# Fitting a minibinder to a MarR family regulator

How can a small protein grip a surface where charged side chains, nonpolar patches and exposed backbone lie side by side? Here a 71-residue minibinder faces such a site on a MarR family transcriptional regulator from Eubacteriales. All structures and outcomes below are computed from models of the interface, not measured.

Target sequence: MDERTVRIEENLRRVCYKIKKKGREILNDVDITPPQFEALQYLIYEQNLTIGELSSRMYLACSTVTDLLDRMERNELVKRVKDENDRRIVRIEVLQKGHDLLQSVMETRRKYVAEIMTELSEDTINGIDDSFRIFNEKVEL

Starting binder: EYIEFTEKDVKILKELKKNDPDAFNIFLIYLDGGGPMDYDFLGKYYSKEVIEILEKYVDSENTYENRKKVV

Each variant mutates the current lead, which is initially the starting binder.

## Variant 1

What does asparagine in place of Asp22 do?

Result: It is predicted to boost binding and becomes the current lead. This helix 2 position keeps its hydrogen bonds to the target's Ala61 backbone and Thr64, but leaves Leu60. Binder Ile26 and Tyr45 gain interactions with target Thr64, and binder Asp40 gains a salt bridge to target Arg71. A neutral amide may let the neighboring residues settle better.

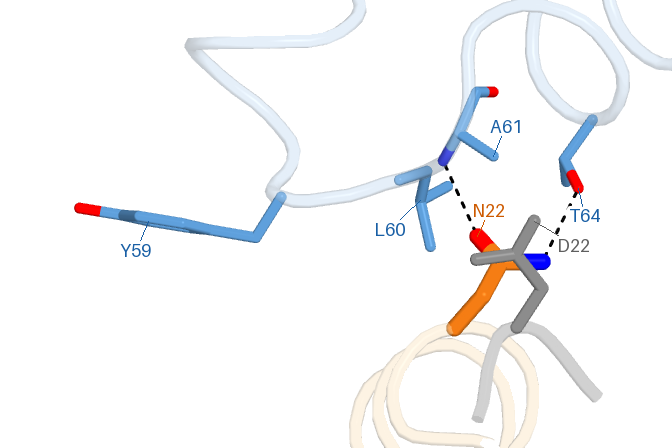
Asparagine (orange) in place of Asp22 (gray), with target Tyr59, Leu60, Ala61 and Thr64 (blue). Each close-up shows one of several predicted models, with close polar atoms joined by dashes; the text goes by what most predictions agree on, which may be fewer bonds.

## Variant 2

How do tryptophan in place of Phe41 and glutamate in place of Asp59 fare?

Result: The variant scores about level with the current lead, which stays. In helix 3, tryptophan retains target Leu68 and Arg71, reaches Pro35 and Thr64, and hydrogen-bonds to Asp67. The loop glutamate preserves the salt bridge to target Arg24. The added contacts bring no evident net gain.

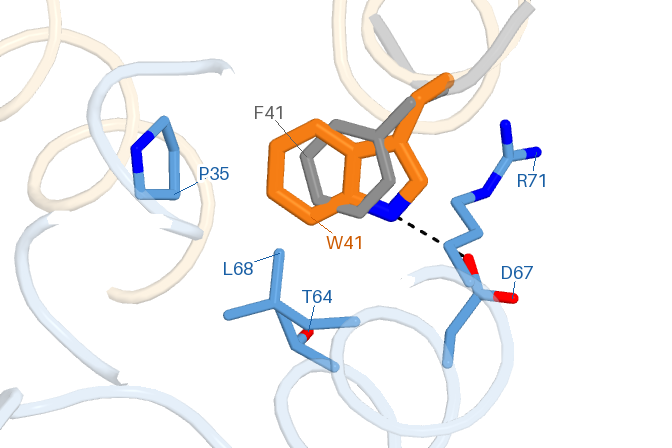
Tryptophan in place of Phe41, with target Pro35, Thr64, Asp67, Leu68 and Arg71.

## Variant 3

What follows from phenylalanine in place of Ile29 and tryptophan in place of Asp40?

Result: The pair is computed to be strongly unfavorable and is dropped. In helix 2, Ile29 lay against target Pro34, Pro35, Glu38 and Leu60, while Asp40 in helix 3 paired with target Arg71. The variant cannot be placed reliably, so crowding and lost charge pairing are only possible explanations.

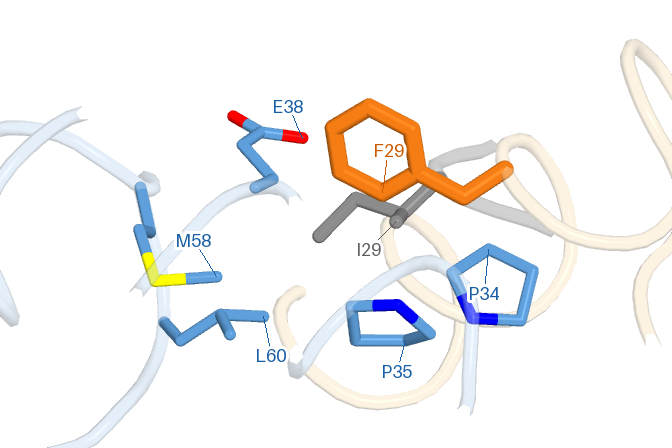
Phenylalanine in place of Ile29, with target Pro34, Pro35, Glu38 and Leu60.

## Variant 4

What about asparagine in place of Gly33 and aspartate in place of Asn62?

Result: Predicted binding is essentially unchanged, and neither is kept. Like glycine, the helix 2 asparagine only grazes target Lys20 and Arg24, now also brushing Pro34 and Glu38. The loop aspartate makes marginal contact with target Arg13.

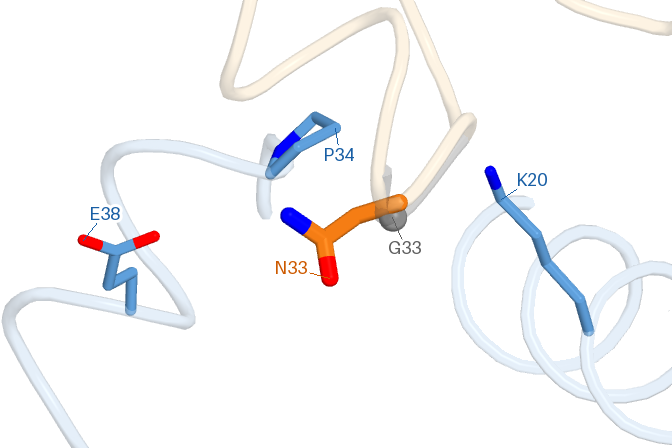
Asparagine in place of Gly33, with target Lys20, Pro34 and Glu38.

## Variant 5

How does glutamine in place of Ile26 compare?

Result: It scores below the current lead and is discarded. Isoleucine in helix 2 rested on target Leu60 and Thr64, which glutamine only skims. Binder Tyr45 also switches its hydrogen bond from target Thr64 to Asp67. A branched nonpolar side chain probably suits this patch better.

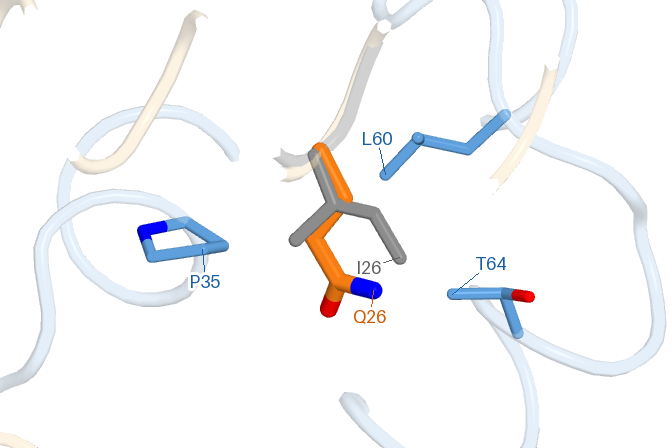
Glutamine in place of Ile26, with target Pro35, Leu60 and Thr64.

## Variant 6

What happens with lysine in place of Glu1 and leucine in place of Phe41?

Result: The pair is expected to reduce affinity and is set aside. Leucine keeps target Arg71 but loses Asp67 and Leu68, and binder Asp40 loses its salt bridge. The terminal lysine scarcely reaches target Tyr17. The losses around leucine may matter, though neither mutation is tested alone.

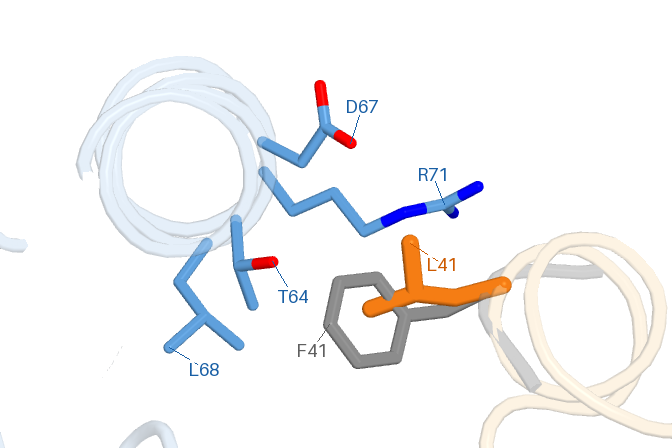
Leucine in place of Phe41, with target Thr64, Asp67, Leu68 and Arg71.

## Variant 7

How does methionine in place of both Tyr30 and Phe41 fare?

Result: This variant is far less likely to bind, by the model, so the current lead stands. The helix 2 tyrosine covered target Thr33, Pro34 and Pro35, and the phenylalanine covered Asp67, Leu68 and Arg71. No trustworthy arrangement emerges to show which replacement matters.

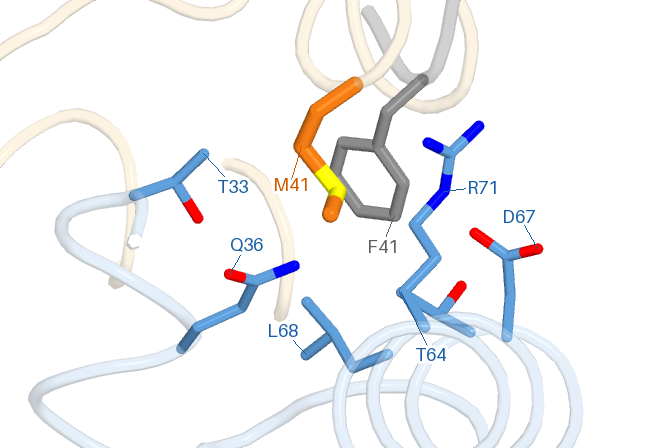
Methionine in place of Phe41, with target Thr33, Asp67, Leu68 and Arg71.

## Variant 8

What do phenylalanine in place of Leu31 and methionine in place of Gly33 do?

Result: Together they are expected to enhance affinity, and both enter the current lead. Methionine lies against target Leu27, Pro34 and Phe37, a nonpolar patch beyond glycine's reach. Binder position 31 goes from grazing target Lys20 to hydrogen-bonding with it through the backbone. Either change could contribute.

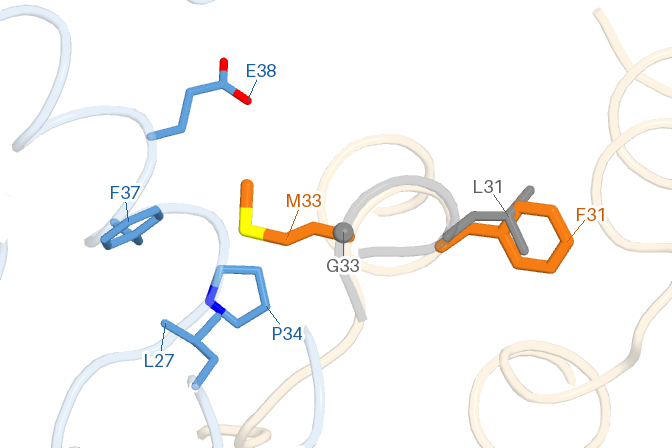
Methionine in place of Gly33 and phenylalanine in place of Leu31, with target Leu27, Pro34, Phe37 and Glu38.

## Variant 9

What about histidine in place of Asp32 and leucine in place of Pro36?

Result: They are predicted to diminish binding sharply and are dropped. The aspartate lightly touched target Lys20, and the loop proline sat against Leu27, Asn28 and Ile32. Losing proline may reshape the loop, but the modelled complex is too uncertain to tell.

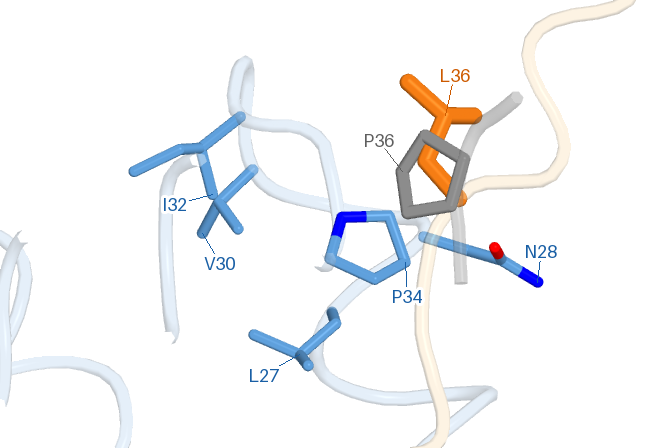
Leucine in place of Pro36, with target Leu27, Asn28 and Ile32.

## Variant 10

What follows from phenylalanine in place of Met37 and leucine in place of Tyr46?

Result: The variant scores far above the current lead and replaces it. Direct contacts do not explain this: neither loop position engaged the target steadily before, and now only phenylalanine brushes target Arg24.

The effect may be indirect. The backbone of binder Gly34 gains a hydrogen bond to target Arg24, and binder Tyr45 settles against target Asp67, moving its hydrogen bond there from Thr64. Meanwhile, binder Met33 leaves target Leu27.

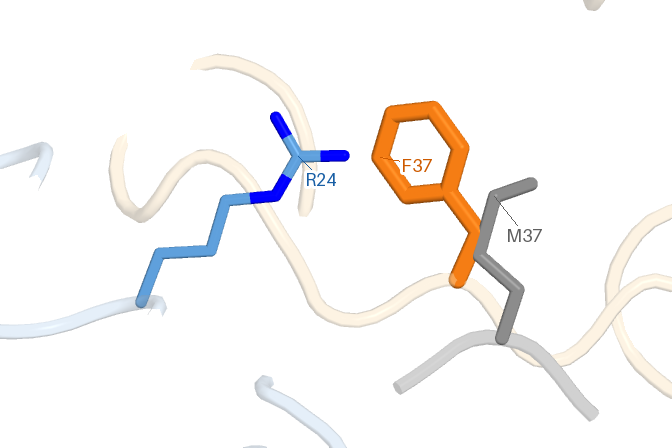
Phenylalanine in place of Met37, with target Arg24.

## Variant 11

How do glutamine in place of Ile29 and asparagine in place of Asp38 compare?

Result: They are computed to be highly unfavorable, and neither is kept. Glutamine holds target Pro35 but gives up Pro34, Glu38 and Leu60. The neutral loop asparagine loses aspartate's salt bridge to target Arg71. Both losses plausibly contribute.

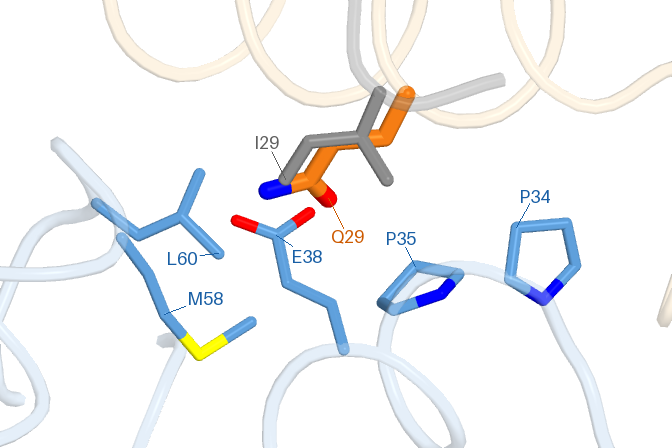
Glutamine in place of Ile29, with target Pro34, Pro35, Glu38 and Leu60.

## Variant 12

What happens with arginine in place of Ile29 and tyrosine in place of Phe41?

Result: The pair scores far below the current lead and is discarded. Arginine forms a salt bridge with target Glu38 and a hydrogen bond to the Met58 backbone, but abandons Pro34, Pro35 and Leu60. Tyrosine keeps phenylalanine's contacts and bonds to the target's Thr64 backbone. The new polar interactions may not repay the lost nonpolar contact.

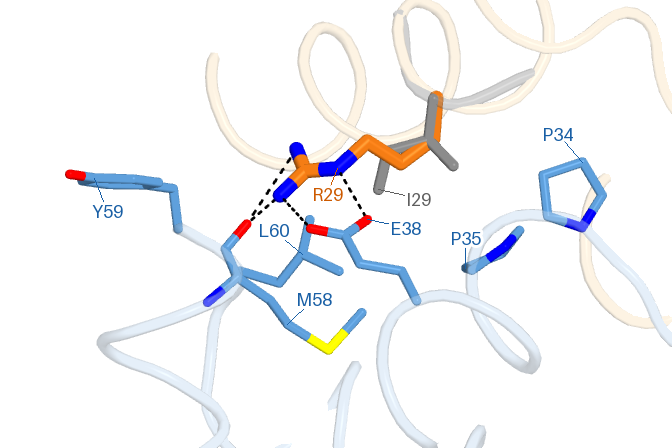
Arginine in place of Ile29, with target Pro34, Pro35, Glu38, Met58 and Leu60.

## Variant 13

What does glutamate in place of Phe41 do?

Result: It is computed to be roughly neutral, so phenylalanine stays. Glutamate leaves target Asp67 and Leu68, instead touching Pro35, hydrogen-bonding to Thr33 and forming a salt bridge with Arg71. Binder Asp40 loses its own bridge to that arginine, while binder Ile26 and Met33 gain nonpolar contacts. The exchanges appear to cancel.

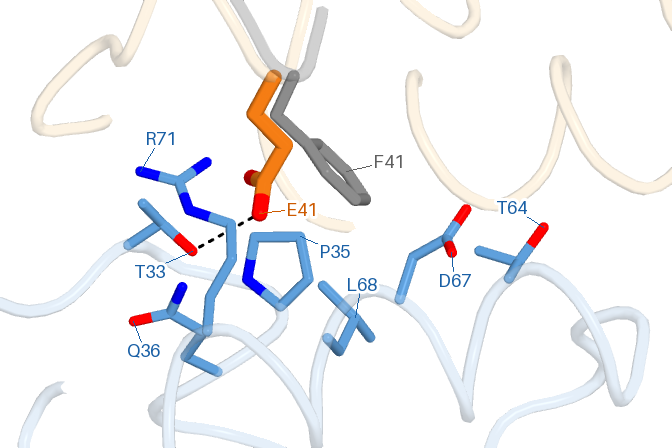
Glutamate in place of Phe41, with target Thr33, Pro35, Asp67, Leu68 and Arg71.

## Variant 14

How does valine in place of Pro36 fare?

Result: By the model, the variant is less likely to bind, and proline stays. Valine keeps target Asn28 but loses Leu27, although binder Met33 regains that leucine. Proline's ring may hold the loop in a shape that fits this surface.

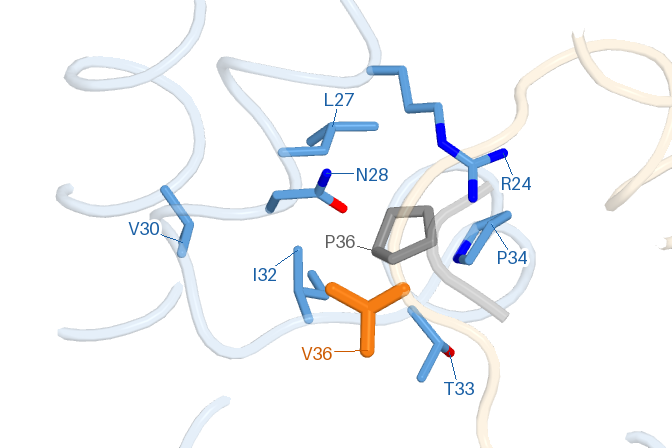
Valine in place of Pro36, with target Leu27, Asn28, Ile32 and Pro34.

## Variant 15

What about tryptophan in place of Ile29?

Result: This mutation is predicted to diminish binding and is not kept. Tryptophan retains target Glu38 and Leu60 and adds Met58, including a hydrogen bond to its backbone, but leaves Pro34 and Pro35. Compact isoleucine seems to fit against those prolines better.

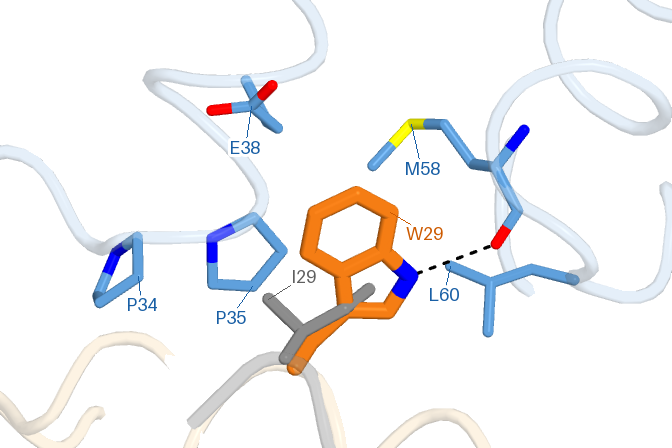
Tryptophan in place of Ile29, with target Pro34, Pro35, Glu38, Met58 and Leu60.

## Variant 16

What follows from tryptophan in place of Gly34?

Result: It is expected to reduce affinity greatly, so glycine stays. The ring spreads over target Tyr17, Lys20, Lys21 and Arg24, but the binder's backbone hydrogen bond to that arginine disappears. The loop after helix 2 may need glycine's small size or unusual backbone angles.

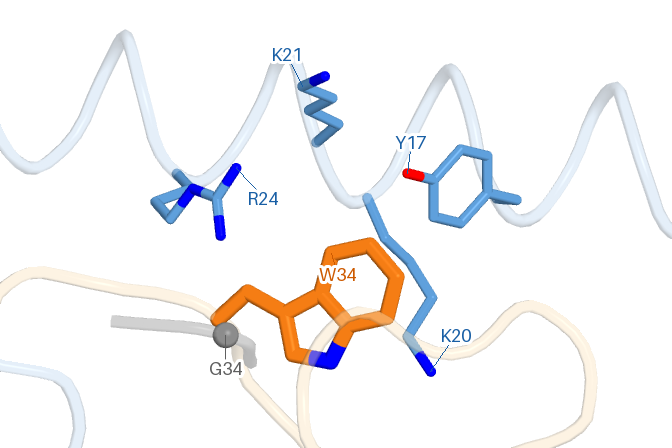
Tryptophan in place of Gly34, with target Tyr17, Lys20, Lys21 and Arg24.

## Variant 17

How do aspartate in place of Asn25 and glutamate in place of Asp40 compare?

Result: The variant scores far below the current lead and is dropped. In helix 2, aspartate loses asparagine's hydrogen bond to the target's Tyr59 backbone, while glutamate still pairs with target Arg71. Binder Tyr45 also stops resting against target Asp67. Losing the amide's hydrogen-bond donor is a plausible cause, though not isolated.

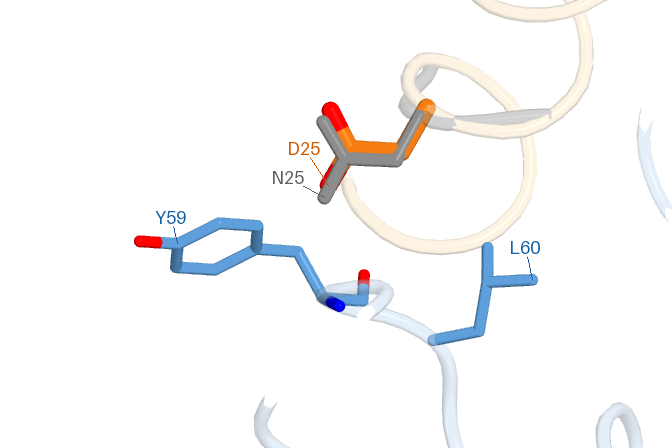
Aspartate in place of Asn25, with target Tyr59 and Leu60.

## Variant 18

What do lysine in place of Val58 and phenylalanine in place of Glu61 do?

Result: Expected affinity hardly moves, and the current lead stands. In this loop, the backbone hydrogen bond from binder position 58 shifts from target Lys20 to Arg24. The new phenylalanine keeps target Tyr17 and adds Arg14, but binder Phe31 loses its bond to target Lys20, perhaps offsetting the gains.

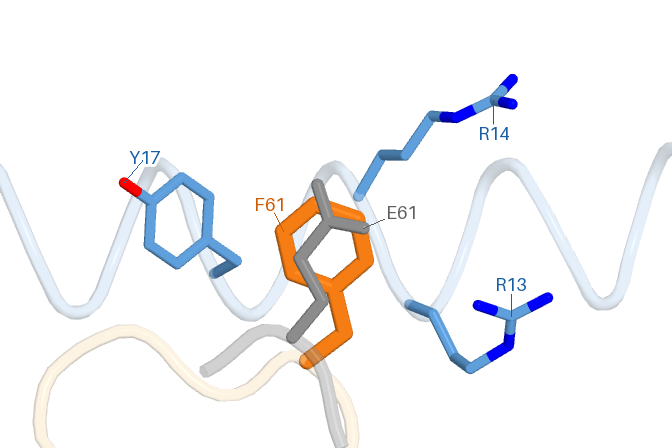
Phenylalanine in place of Glu61, with target Arg13, Arg14 and Tyr17.

## Variant 19

What happens with isoleucine in place of Pro36?

Result: It is computed to be unfavorable and is set aside. Like valine, isoleucine keeps target Asn28 and loses Leu27. Binder Gly34 also loses its bond to target Arg24, again suggesting that proline shapes the loop. Easing a like-charge approach between binder Glu65 and target Glu9 apparently does not compensate.

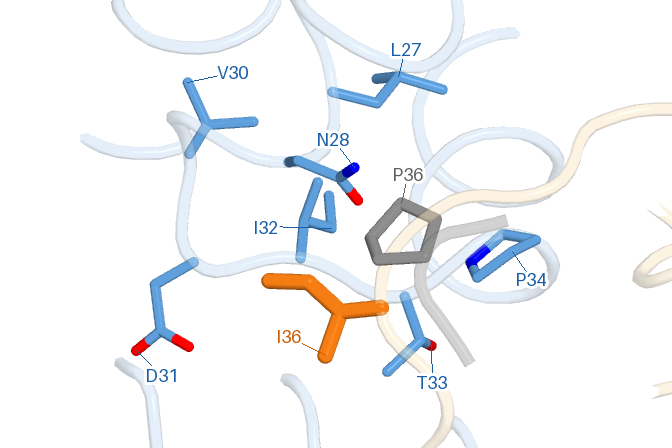
Isoleucine in place of Pro36, with target Leu27, Asn28, Ile32 and Pro34.

## What the predictions favor

The best design is variant 10, which scores far above the start. It carries asparagine in place of Asp22, phenylalanine in place of Leu31, methionine in place of Gly33, phenylalanine in place of Met37 and leucine in place of Tyr46.

Final binder: EYIEFTEKDVKILKELKKNDPNAFNIFLIYFDMGGPFDYDFLGKYLSKEVIEILEKYVDSENTYENRKKVV

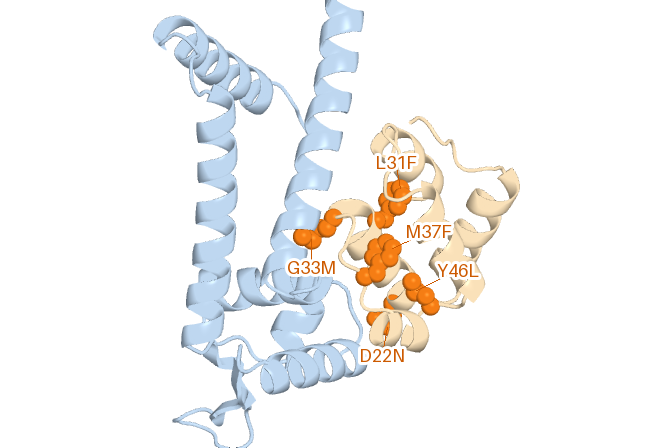
The final complex, with the target pale blue, the binder pale orange and side chains that differ from the start as orange spheres.

Along binder helix 2, the predictions favor branched nonpolar side chains at 26 and 29, facing target Thr64 and the Pro34, Pro35 and Leu60 patch. Binder Tyr30 and Met33 extend this cover, the latter to target Phe37. Neutral amides are favored at binder 22 and probably 25, where they meet the target's loop backbone.

In the following binder loop, the models prefer glycine at 34 and proline at 36, beside target Arg24 and Leu27. Binder Phe31 with Met33, and Phe37 with Leu46, are supported only as pairs.

Acidic residues at binder 38 and 40 complement target Arg71, binder Asp59 meets target Arg24, and binder Lys44 and Tyr45 engage target Asp67. Binder position 41 appears to accept either a broad aromatic ring or a glutamate that pairs with target Arg71.

The predictions argue against glutamine at binder 26, bulky or polar replacements at 29, a large side chain at 34 and replacing the proline at 36. Extra contacts offer little when they displace a close nonpolar fit or a backbone hydrogen bond.